Researcher: What surface does this minibinder cover?

Modeller: It covers an exposed strand edge, with neighbouring loops and helices, on an SprT-like domain-containing protein from Bacteroidota. All structures and effects here come from comparing computed interfaces, not from measurements.

Researcher: The target sequence is: MMIEFENIRSVKFQDLICDVMEFGRKKLFPRHKHVYINIIAMRNKGVYGDCMYEDDRDFTIRFDTTLSQKEIVTTLLHELVHVKQYLYKEEMDYDLPYEKRPHEIEALVKEKQLTEAYYGQT

The 91-residue starting binder is: SKSELLRELLEEVAEKVAKEKGLKTVEAGVRYIARNQSLQEIIEALRAQLEKNGGTDEDLPLDFSPEMFAELSKIFGKPFGVGIDFHPKNN

Here is the predicted structure of the unmutated complex.
């Protein structure tokens, strides 16, 4: 997995993000090692973050700068579930209400499981 | 419907962005918006366009709700082929 950073200056924080992302990759899509992700810290009112499919194996993940470190870790793992969904070309049913969408339900369930597992290994 | 109004507003905003940036299609304008604007900037642009068209909050409440973010993801995805998923804050 190749990661580029935007608006993240701390090398220590970049190292944490890389560790979280590799943990998430190994759990969610262990056979997809060649994925490019641009990670952007920005002010993003109303959301924890978002995931944008750029092309093929190329993604942009953005997270809100006001989040705590634990919230950032949880958000990154949530967005990685969407990366998995795009990599496996999973059907996204946008016609359903947000809380009933299978791909969002999966992301919410797995973010909790992965966050607990990430912090439980230390 | 409110969903049709939202799509029309996004098309109008995206058409202006595409013209400004020398892009050939409305869809290219929508992708540019998704890549280069925050959700706040997108909502503010849509509100400005609604007001310009003579509309009000009663016509379309452009707020920072999970329902609005989900509708935006839907419109970005289906009509415009732009894959973006917003993760709304719980409240």
């Amino acid at each position: 997995m190749m990661i580029e950073f935007e608006n993240i200056r701390s090398v220590k924080f970049q190292d944490l993000i890389c560790d979280v992302m590799e943990f998430g990759r190994k759990k969610l899509f262990p056979r997809h090692k060649h994925v490019y992700i641009n990670i952007i810290a920005m002010r993003n009112k109303g959301v924890y973050g978002d995931c944008m499919y750029e092309d093929d194996r190329d993604f942009t993940i953005r997270f809100d700068t006001t989040l705590s470190q634990k919230e950032i870790v949880t958000t990154l793992l949530h967005e990685l579930v969407h990366v998995k969904q795009y990599l496996y070309k999973e059907e996204m049913d946008y016609d359903l209400p947000y809380e009933k969408r299978p791909h969002e339900i999966e992301a919410l369930v797995k973010e909790k499981q992965l966050t607990e597992a990430y912090y439980g290994q230390t | 419907s409110k969903s049709e109004l939202l799509r029309e507003l996004l098309e109008e905003v995206a058409e202006k962005v595409a013209k400004e940036k020398g892009l050939k299609t409305v869809e290219a304008g929508v992708r540019y918006i998704a890549r280069n604007q925050s959700l706040q900037e997108i909502i503010e642009a849509l509100r400005a366009q609604l007001e310009k068209n003579g509309g009000t909050d009663e016509d379309l409440p452009l707020d920072f709700s999970p329902e609005m973010f989900a509708e935006l993801s839907k419109i970005f995805g289906k009509p415009f082929g732009v894959g973006i998923d917003f993760h709304p804050k719980n409240n």

Each step alters the parent sequence, the best binder so far. What comes of F to W at position 64, A to P at 70 and K to R at 74?

Modeller: Binder F64 rests on target K45 and G46, A70 grazes target R101, and K74 meets target Y94 and forms a salt bridge with D95. The variant comes out behind in the prediction, with no reliable placement. Proline may disturb the helix around position 70, though its effect isn't isolated.

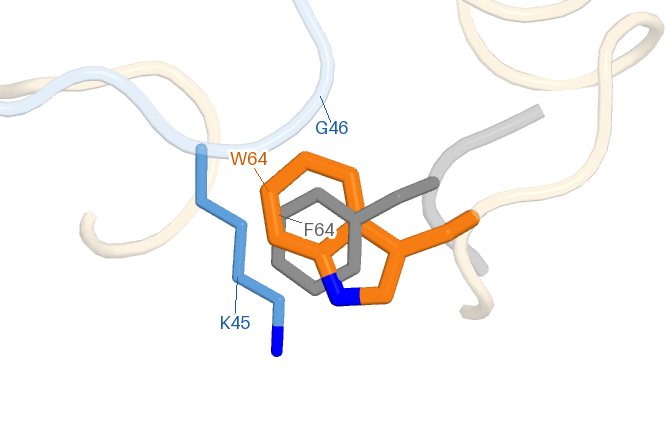
F to W at position 64 near target K45 and G46, with the old side chain gray, the new one orange and target residues blue. Here and below, any dashes link polar atoms that lie close in one sampled model; a bond that most other predictions lack is treated as absent in the text.

Researcher: What about S to G at 38, L to G at 39 and K to S at 74?

Modeller: Binder S38 brushes the target around N44, L39 hydrogen-bonds through its backbone to N44 and touches V47, and K74 pairs with target D95. These replacements are predicted to diminish binding greatly. No dependable complex emerges; adjacent glycines may loosen the start of a helix, while serine gives up a charge.

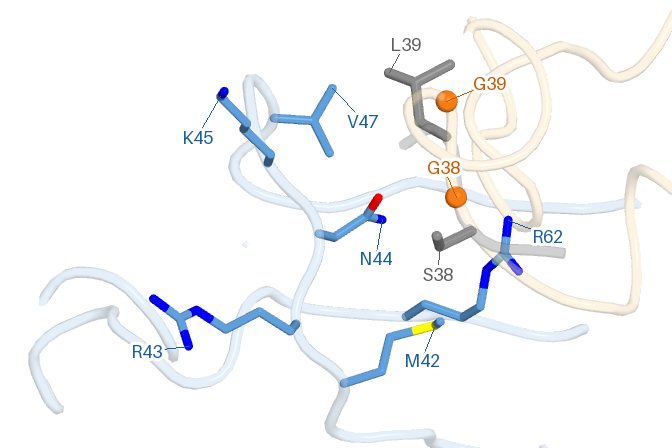
S to G at 38 and L to G at 39, with target N44, V47 and R62.

Researcher: And F to R at 64 with H to R at 87?

Modeller: Binder F64 lies on the target's K45 loop. Binder H87 pairs its backbone with target Y48 and G49, contacts H78 and hydrogen-bonds to E111. The change is expected to hurt badly. The arrangement becomes uncertain, perhaps because arginine cannot fit where the compact histidine ring sits.

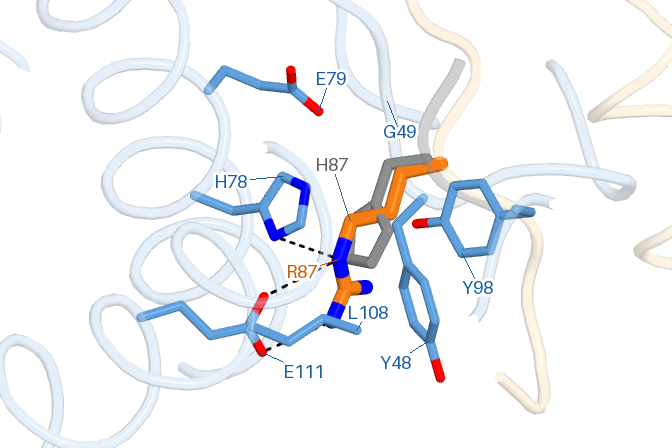
H to R at 87 among target Y48, H78 and E111.

Researcher: Take A to R at 70, D to E at 85 and N to Y at 90.

Modeller: Binder A70 skims target R101, and N90 has no steady partner. Binder D85 pairs with target C51, touches H82 and hydrogen-bonds to Y86 and Y94. The prediction is about level, so the parent sequence stays. The new R70 reaches target P97 and R101, Y90 meets target Y98, and E85 gains target M92 but loses the Y86 bond. Added packing may offset that loss and the repulsion between arginines.

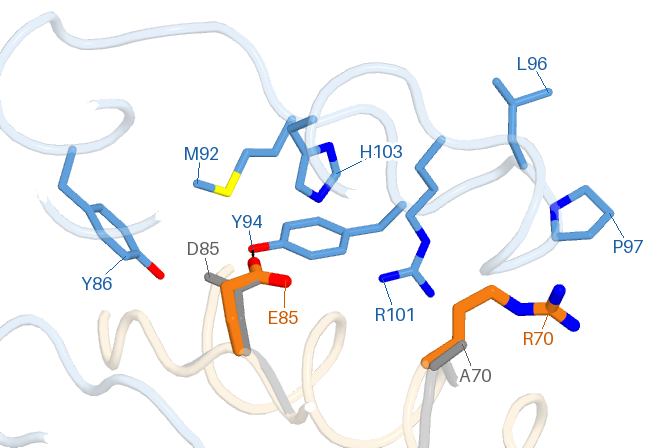
D to E at 85 and A to R at 70, with target Y86, M92, Y94 and R101.

Researcher: How about R to Q at 35, D to P at 85 and F to V at 86?

Modeller: Binder R35 touches target M52 and pairs with E54, while D85 bonds to target C51 and F86 covers D50. This falls far behind in the prediction, without a trustworthy pose. Proline lacks the backbone hydrogen used in strand pairing, a plausible contributor.

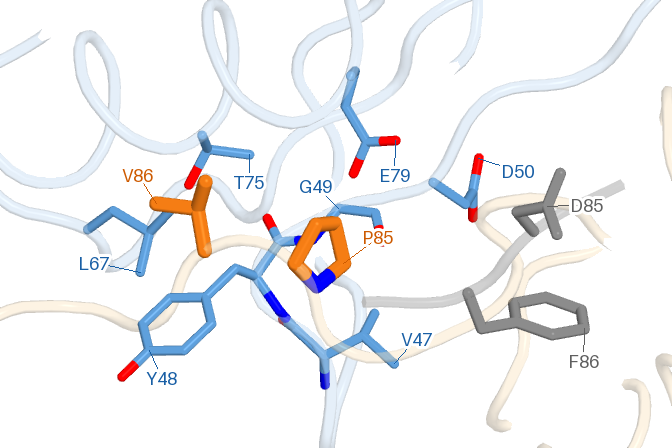
D to P at 85 and F to V at 86, with target G49 and D50.

Researcher: And I to A at 84 with D to H at 85?

Modeller: Binder I84 leans on target M52, and D85 bonds to target Y86 and Y94. The pair is expected to hurt. New contacts are unclear, but alanine offers less packing surface and histidine may suit those tyrosine hydroxyls less than a carboxylate does.

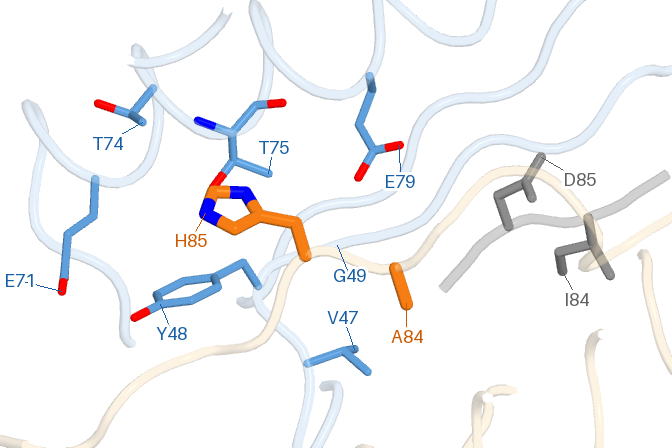
I to A at 84 and D to H at 85, with target Y48, G49 and E79.

Researcher: What of S to T at 73 and I to Y at 84?

Modeller: Binder S73 touches target Y94, and I84 sits against target M52. Binding is predicted to diminish, and the binder has no settled position. A branched threonine in the helix or a rigid ring in the strand could crowd the fit.

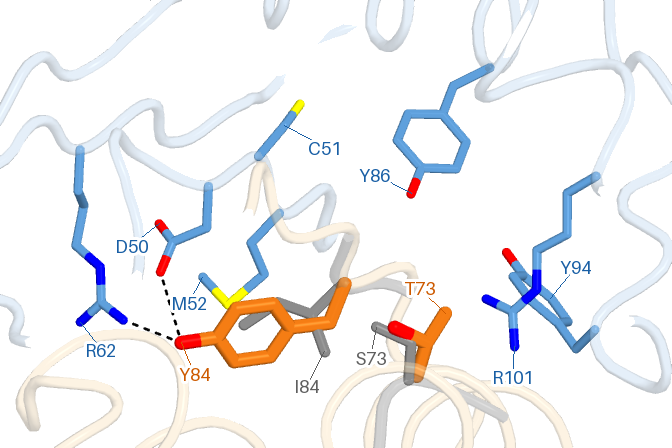
S to T at 73 and I to Y at 84, with target M52 and Y94.

Researcher: Consider A to K at 34, L to Y at 39 and F to Q at 86.

Modeller: Binder A34 grazes target M52 and R62, L39 meets target V47, and F86 lies over target D50. The set is expected to hurt severely. With no reliable structure, I can only suggest that lysine repels target R62 or that the other replacements spoil nonpolar packing.

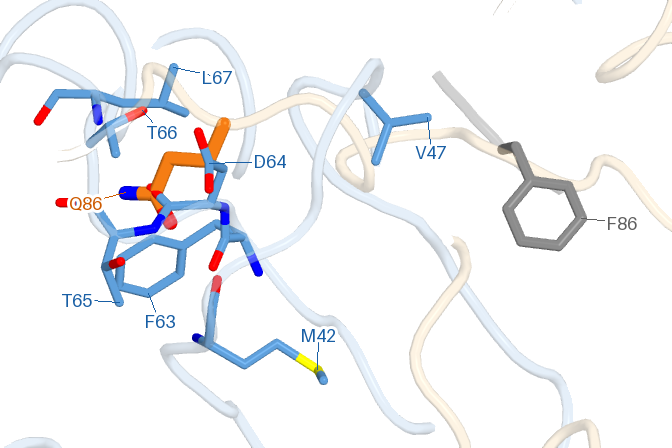
F to Q at 86, with target M42, V47 and D64.

Researcher: What about L to D at 39, D to K at 85 and K to M at 89?

Modeller: Binder L39 contacts target V47, and D85 bonds to the target tyrosines. Binder K89 runs along target G46 to Y48 and forms a salt bridge with D64. Predicted binding drops steeply, and placement is doubtful. A charge beside valine, a reversed charge and a missing salt bridge could each contribute.

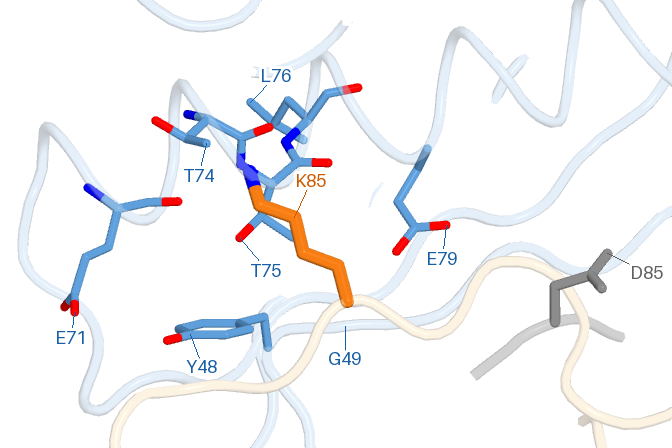
D to K at 85, with target Y48, T75 and E79.

Researcher: And F to V at 64, F to Y at 69 and P to R at 88?

Modeller: Binder F64 and F69 cover the target loop from K45 to V47, while P88 rests against target Y98. The variant lands far behind in the prediction, with no convincing pose. The added hydroxyl may be awkward against that loop, and arginine may lose proline's snug fit.

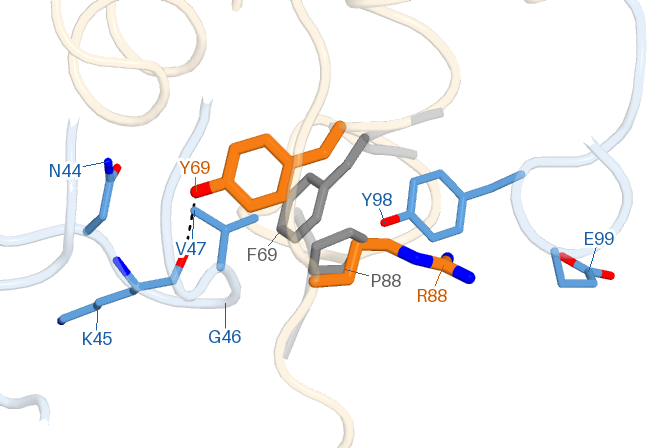
P to R at 88 and F to Y at 69, with target G46, V47 and Y98.

Researcher: How about E to K at 11, G to M at 83 and I to M at 84?

Modeller: Binder E11 has no steady target contact, G83 pairs its backbone with target Y53, and I84 touches target M52. This is predicted to boost binding greatly and becomes the parent sequence. M83 keeps the backbone bond and adds packing against target Y53 and Y86, M84 spans target D50 and M52, and K11 still lacks a partner. Flexible, nonpolar methionines probably fill space beside the paired strands, though no replacement is tested alone.

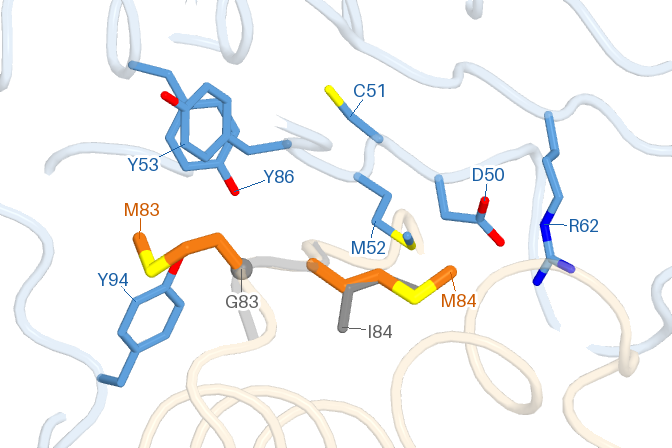
G to M at 83 and I to M at 84, with target D50, M52, Y53 and Y86.

Researcher: What comes of Q to L at 37, A to R at 70 and D to E at 85?

Modeller: Binder Q37 bonds through its backbone to target R62. In this parent sequence, A70 touches target Y98 and bonds to R101, while D85 also bonds to target H103. The step is expected to hurt greatly. L37 keeps its bond, but R70 only skims its partners, E85 loses the bonds to target Y86 and H103, and binder R35 loses one to target R62. The same replacements at 70 and 85 appeared in a level step earlier, so context or the accompanying replacement probably matters.

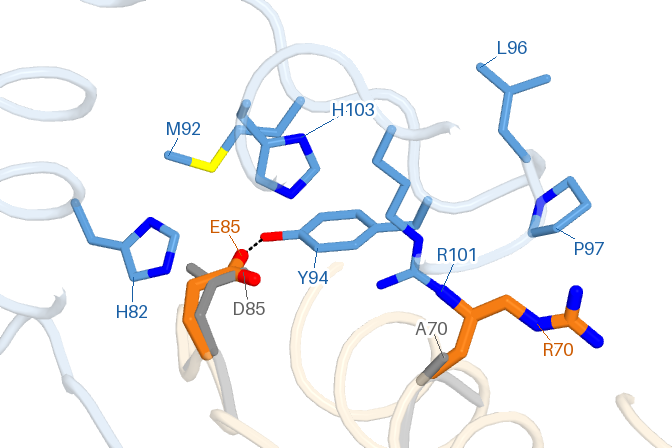
D to E at 85 and A to R at 70, with target H82, Y94, R101 and H103.

Researcher: And F to Q at 69 with F to K at 86?

Modeller: Both binder rings touch target V47, with F69 also on target G46 and F86 on D50. Binding is predicted to diminish sharply, and no clear pose remains. Lysine might seem suited to target D50, but losing the nonpolar cover over V47 probably costs more.

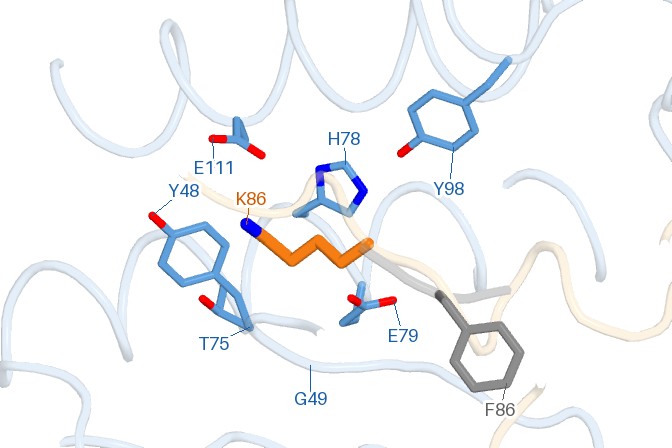
F to K at 86, with target Y48, G49 and E79.

Researcher: Take R to E at 31 and N to Y at 36.

Modeller: Binder R31 lies against target M52 and bonds to the Y53 backbone; N36 brushes target M42 and R62. The pair comes out far behind in the prediction. Its geometry is uncertain, but glutamate cannot donate arginine's hydrogen bond and may be repelled by target E54.

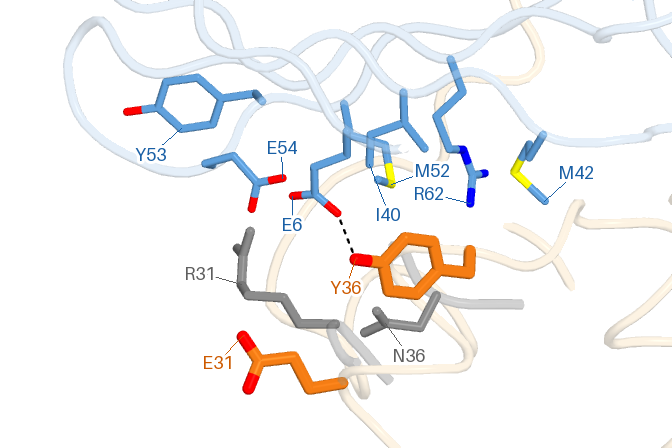
R to E at 31 and N to Y at 36, with target M52, Y53, E54 and R62.

Researcher: What about P to R at 66 and H to R at 87?

Modeller: Binder P66 has no lasting target contact, whereas H87 sits among target Y48, H78 and E111. This is expected to hurt considerably, leaving the complex unresolved. Both steps with arginine at 87 fare poorly, which suggests a preference for histidine without isolating it.

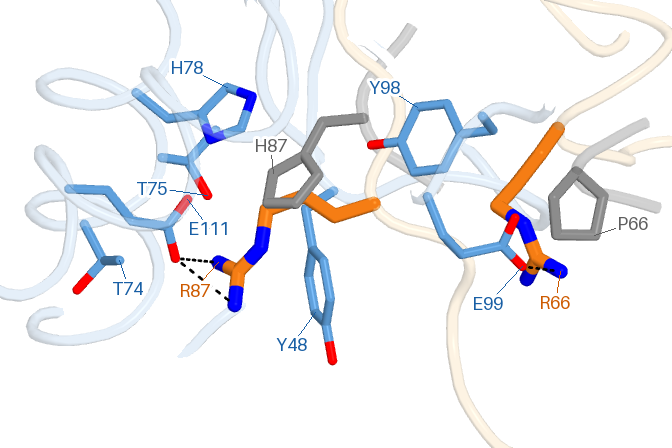
H to R at 87 and P to R at 66, with target Y48, H78 and E111.

Researcher: And F to L at 64 with G to K at 77?

Modeller: Binder F64 now only grazes target K45, and G77 has no steady partner. The pair comes out ahead in the prediction and is carried forward. L64 settles against target K45, and K77 reaches target Y94. Leucine may fit the loop more closely, while lysine may both steady its helix and cover the ring; either could account for the gain.

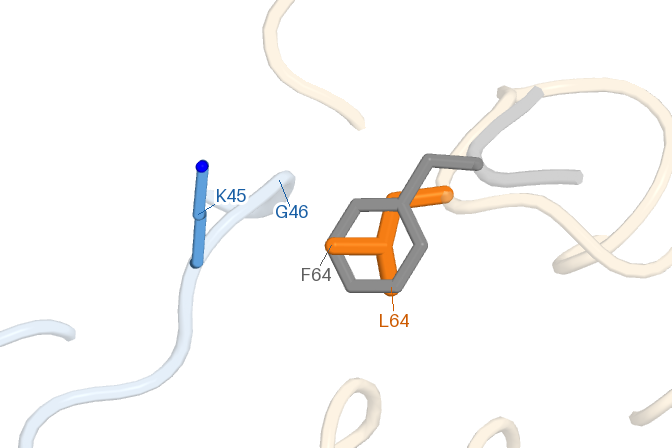
F to L at 64 beside target K45 and G46.

Researcher: Consider N to A at 36, M to R at 84 and F to W at 86.

Modeller: Binder N36 skims target R62, M84 covers target D50 and M52, and F86 also meets D50. The variant trails far behind in the prediction. A36 changes little, while R84 forms a salt bridge and W86 a hydrogen bond with target D50. Despite these and other gains, R84 sits near positive target R62, and binder A34, R35 and L39 lose contacts with target R62, E6 and V47, respectively. Repulsion and bulk may displace the neighbouring helices.

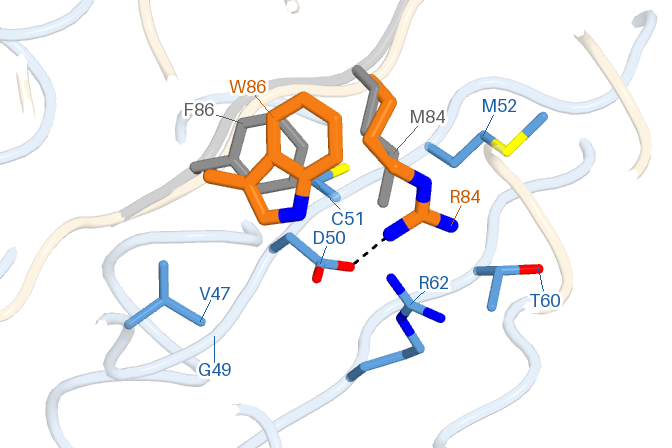
M to R at 84 and F to W at 86, with target V47, D50, M52 and R62.

Researcher: How about N to K at 36 and L to V at 39?

Modeller: Binder N36 lightly touches target R62, and L39 holds target N44 and V47. The replacements are predicted to diminish binding. Those contacts persist, binder Q40 gains target K45, and binder R35 loses its salt bridge to target E6. The contacts don't clearly explain the result.

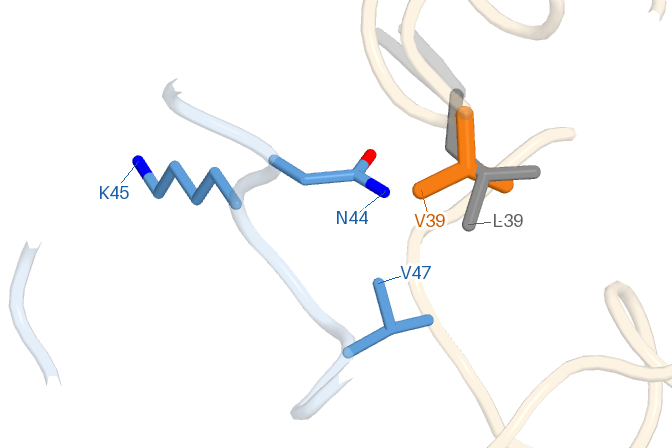
L to V at 39, with target N44, K45 and V47.

Researcher: And L to H at 64, K to R at 77 and K to G at 89?

Modeller: Binder L64 touches target K45, K77 meets target Y94, and K89 lies along target G46 to Y48 and pairs with D64. This is expected to hurt greatly. R77 keeps its contact, H64 only brushes the loop, and G89 retains just the backbone bond to target G46. Losing the packing and salt bridge at 89 is a likely contributor.

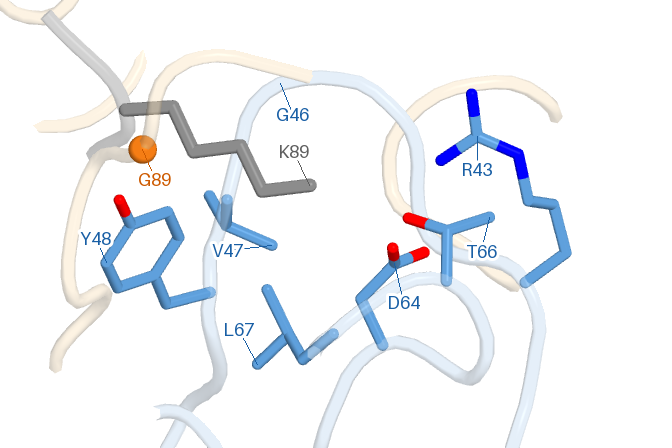
K to G at 89, with target G46, V47, Y48 and D64.

Researcher: Which design is best overall?

Modeller: The one carrying E to K at 11, F to L at 64, G to K at 77, G to M at 83 and I to M at 84. It comes out far ahead of the start in the prediction, with a confidently modelled interface.

Its sequence is: SKSELLRELLKEVAEKVAKEKGLKTVEAGVRYIARNQSLQEIIEALRAQLEKNGGTDEDLPLDLSPEMFAELSKIFKKPFGVMMDFHPKNN

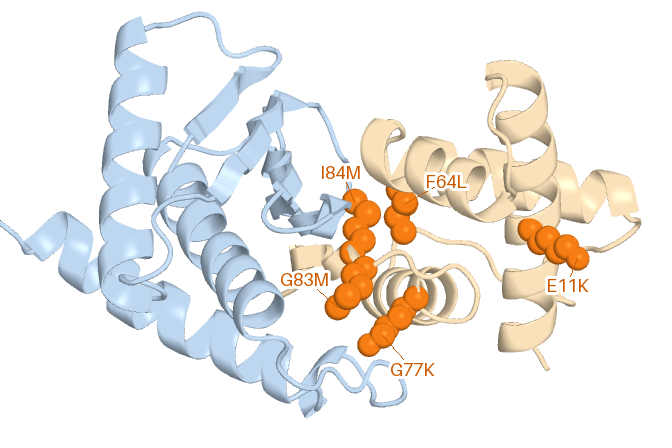
The whole final complex, with the target pale blue, the binder pale orange and side chains that differ from the start as orange spheres.

Researcher: What does this target want from a binder?

Modeller: The predictions favor a binder strand and adjoining loop, positions 83 to 89, whose backbone pairs with the target between G46 and Y53. Along it they favor flexible nonpolar methionines at 83 and 84, a short acid at 85 for target Y86, Y94 and H103, phenylalanine at 86, histidine at 87, proline at 88, and lysine at 89 for target D64.

Around that strand, they favor nonpolar binder L39, L64 and F69 against the target's K45 to V47 loop, arginines at 31 and 35 near target E54, a small residue at 70, and lysines at 74 and 77 by target Y94. Since replacements always come in groups, each preference is an inference. The predictions argue against proline or positive charge at 85, arginine at 84 or 87, polar substitutes for the phenylalanines at 69 and 86, and stripping the side chains from 39 or 89.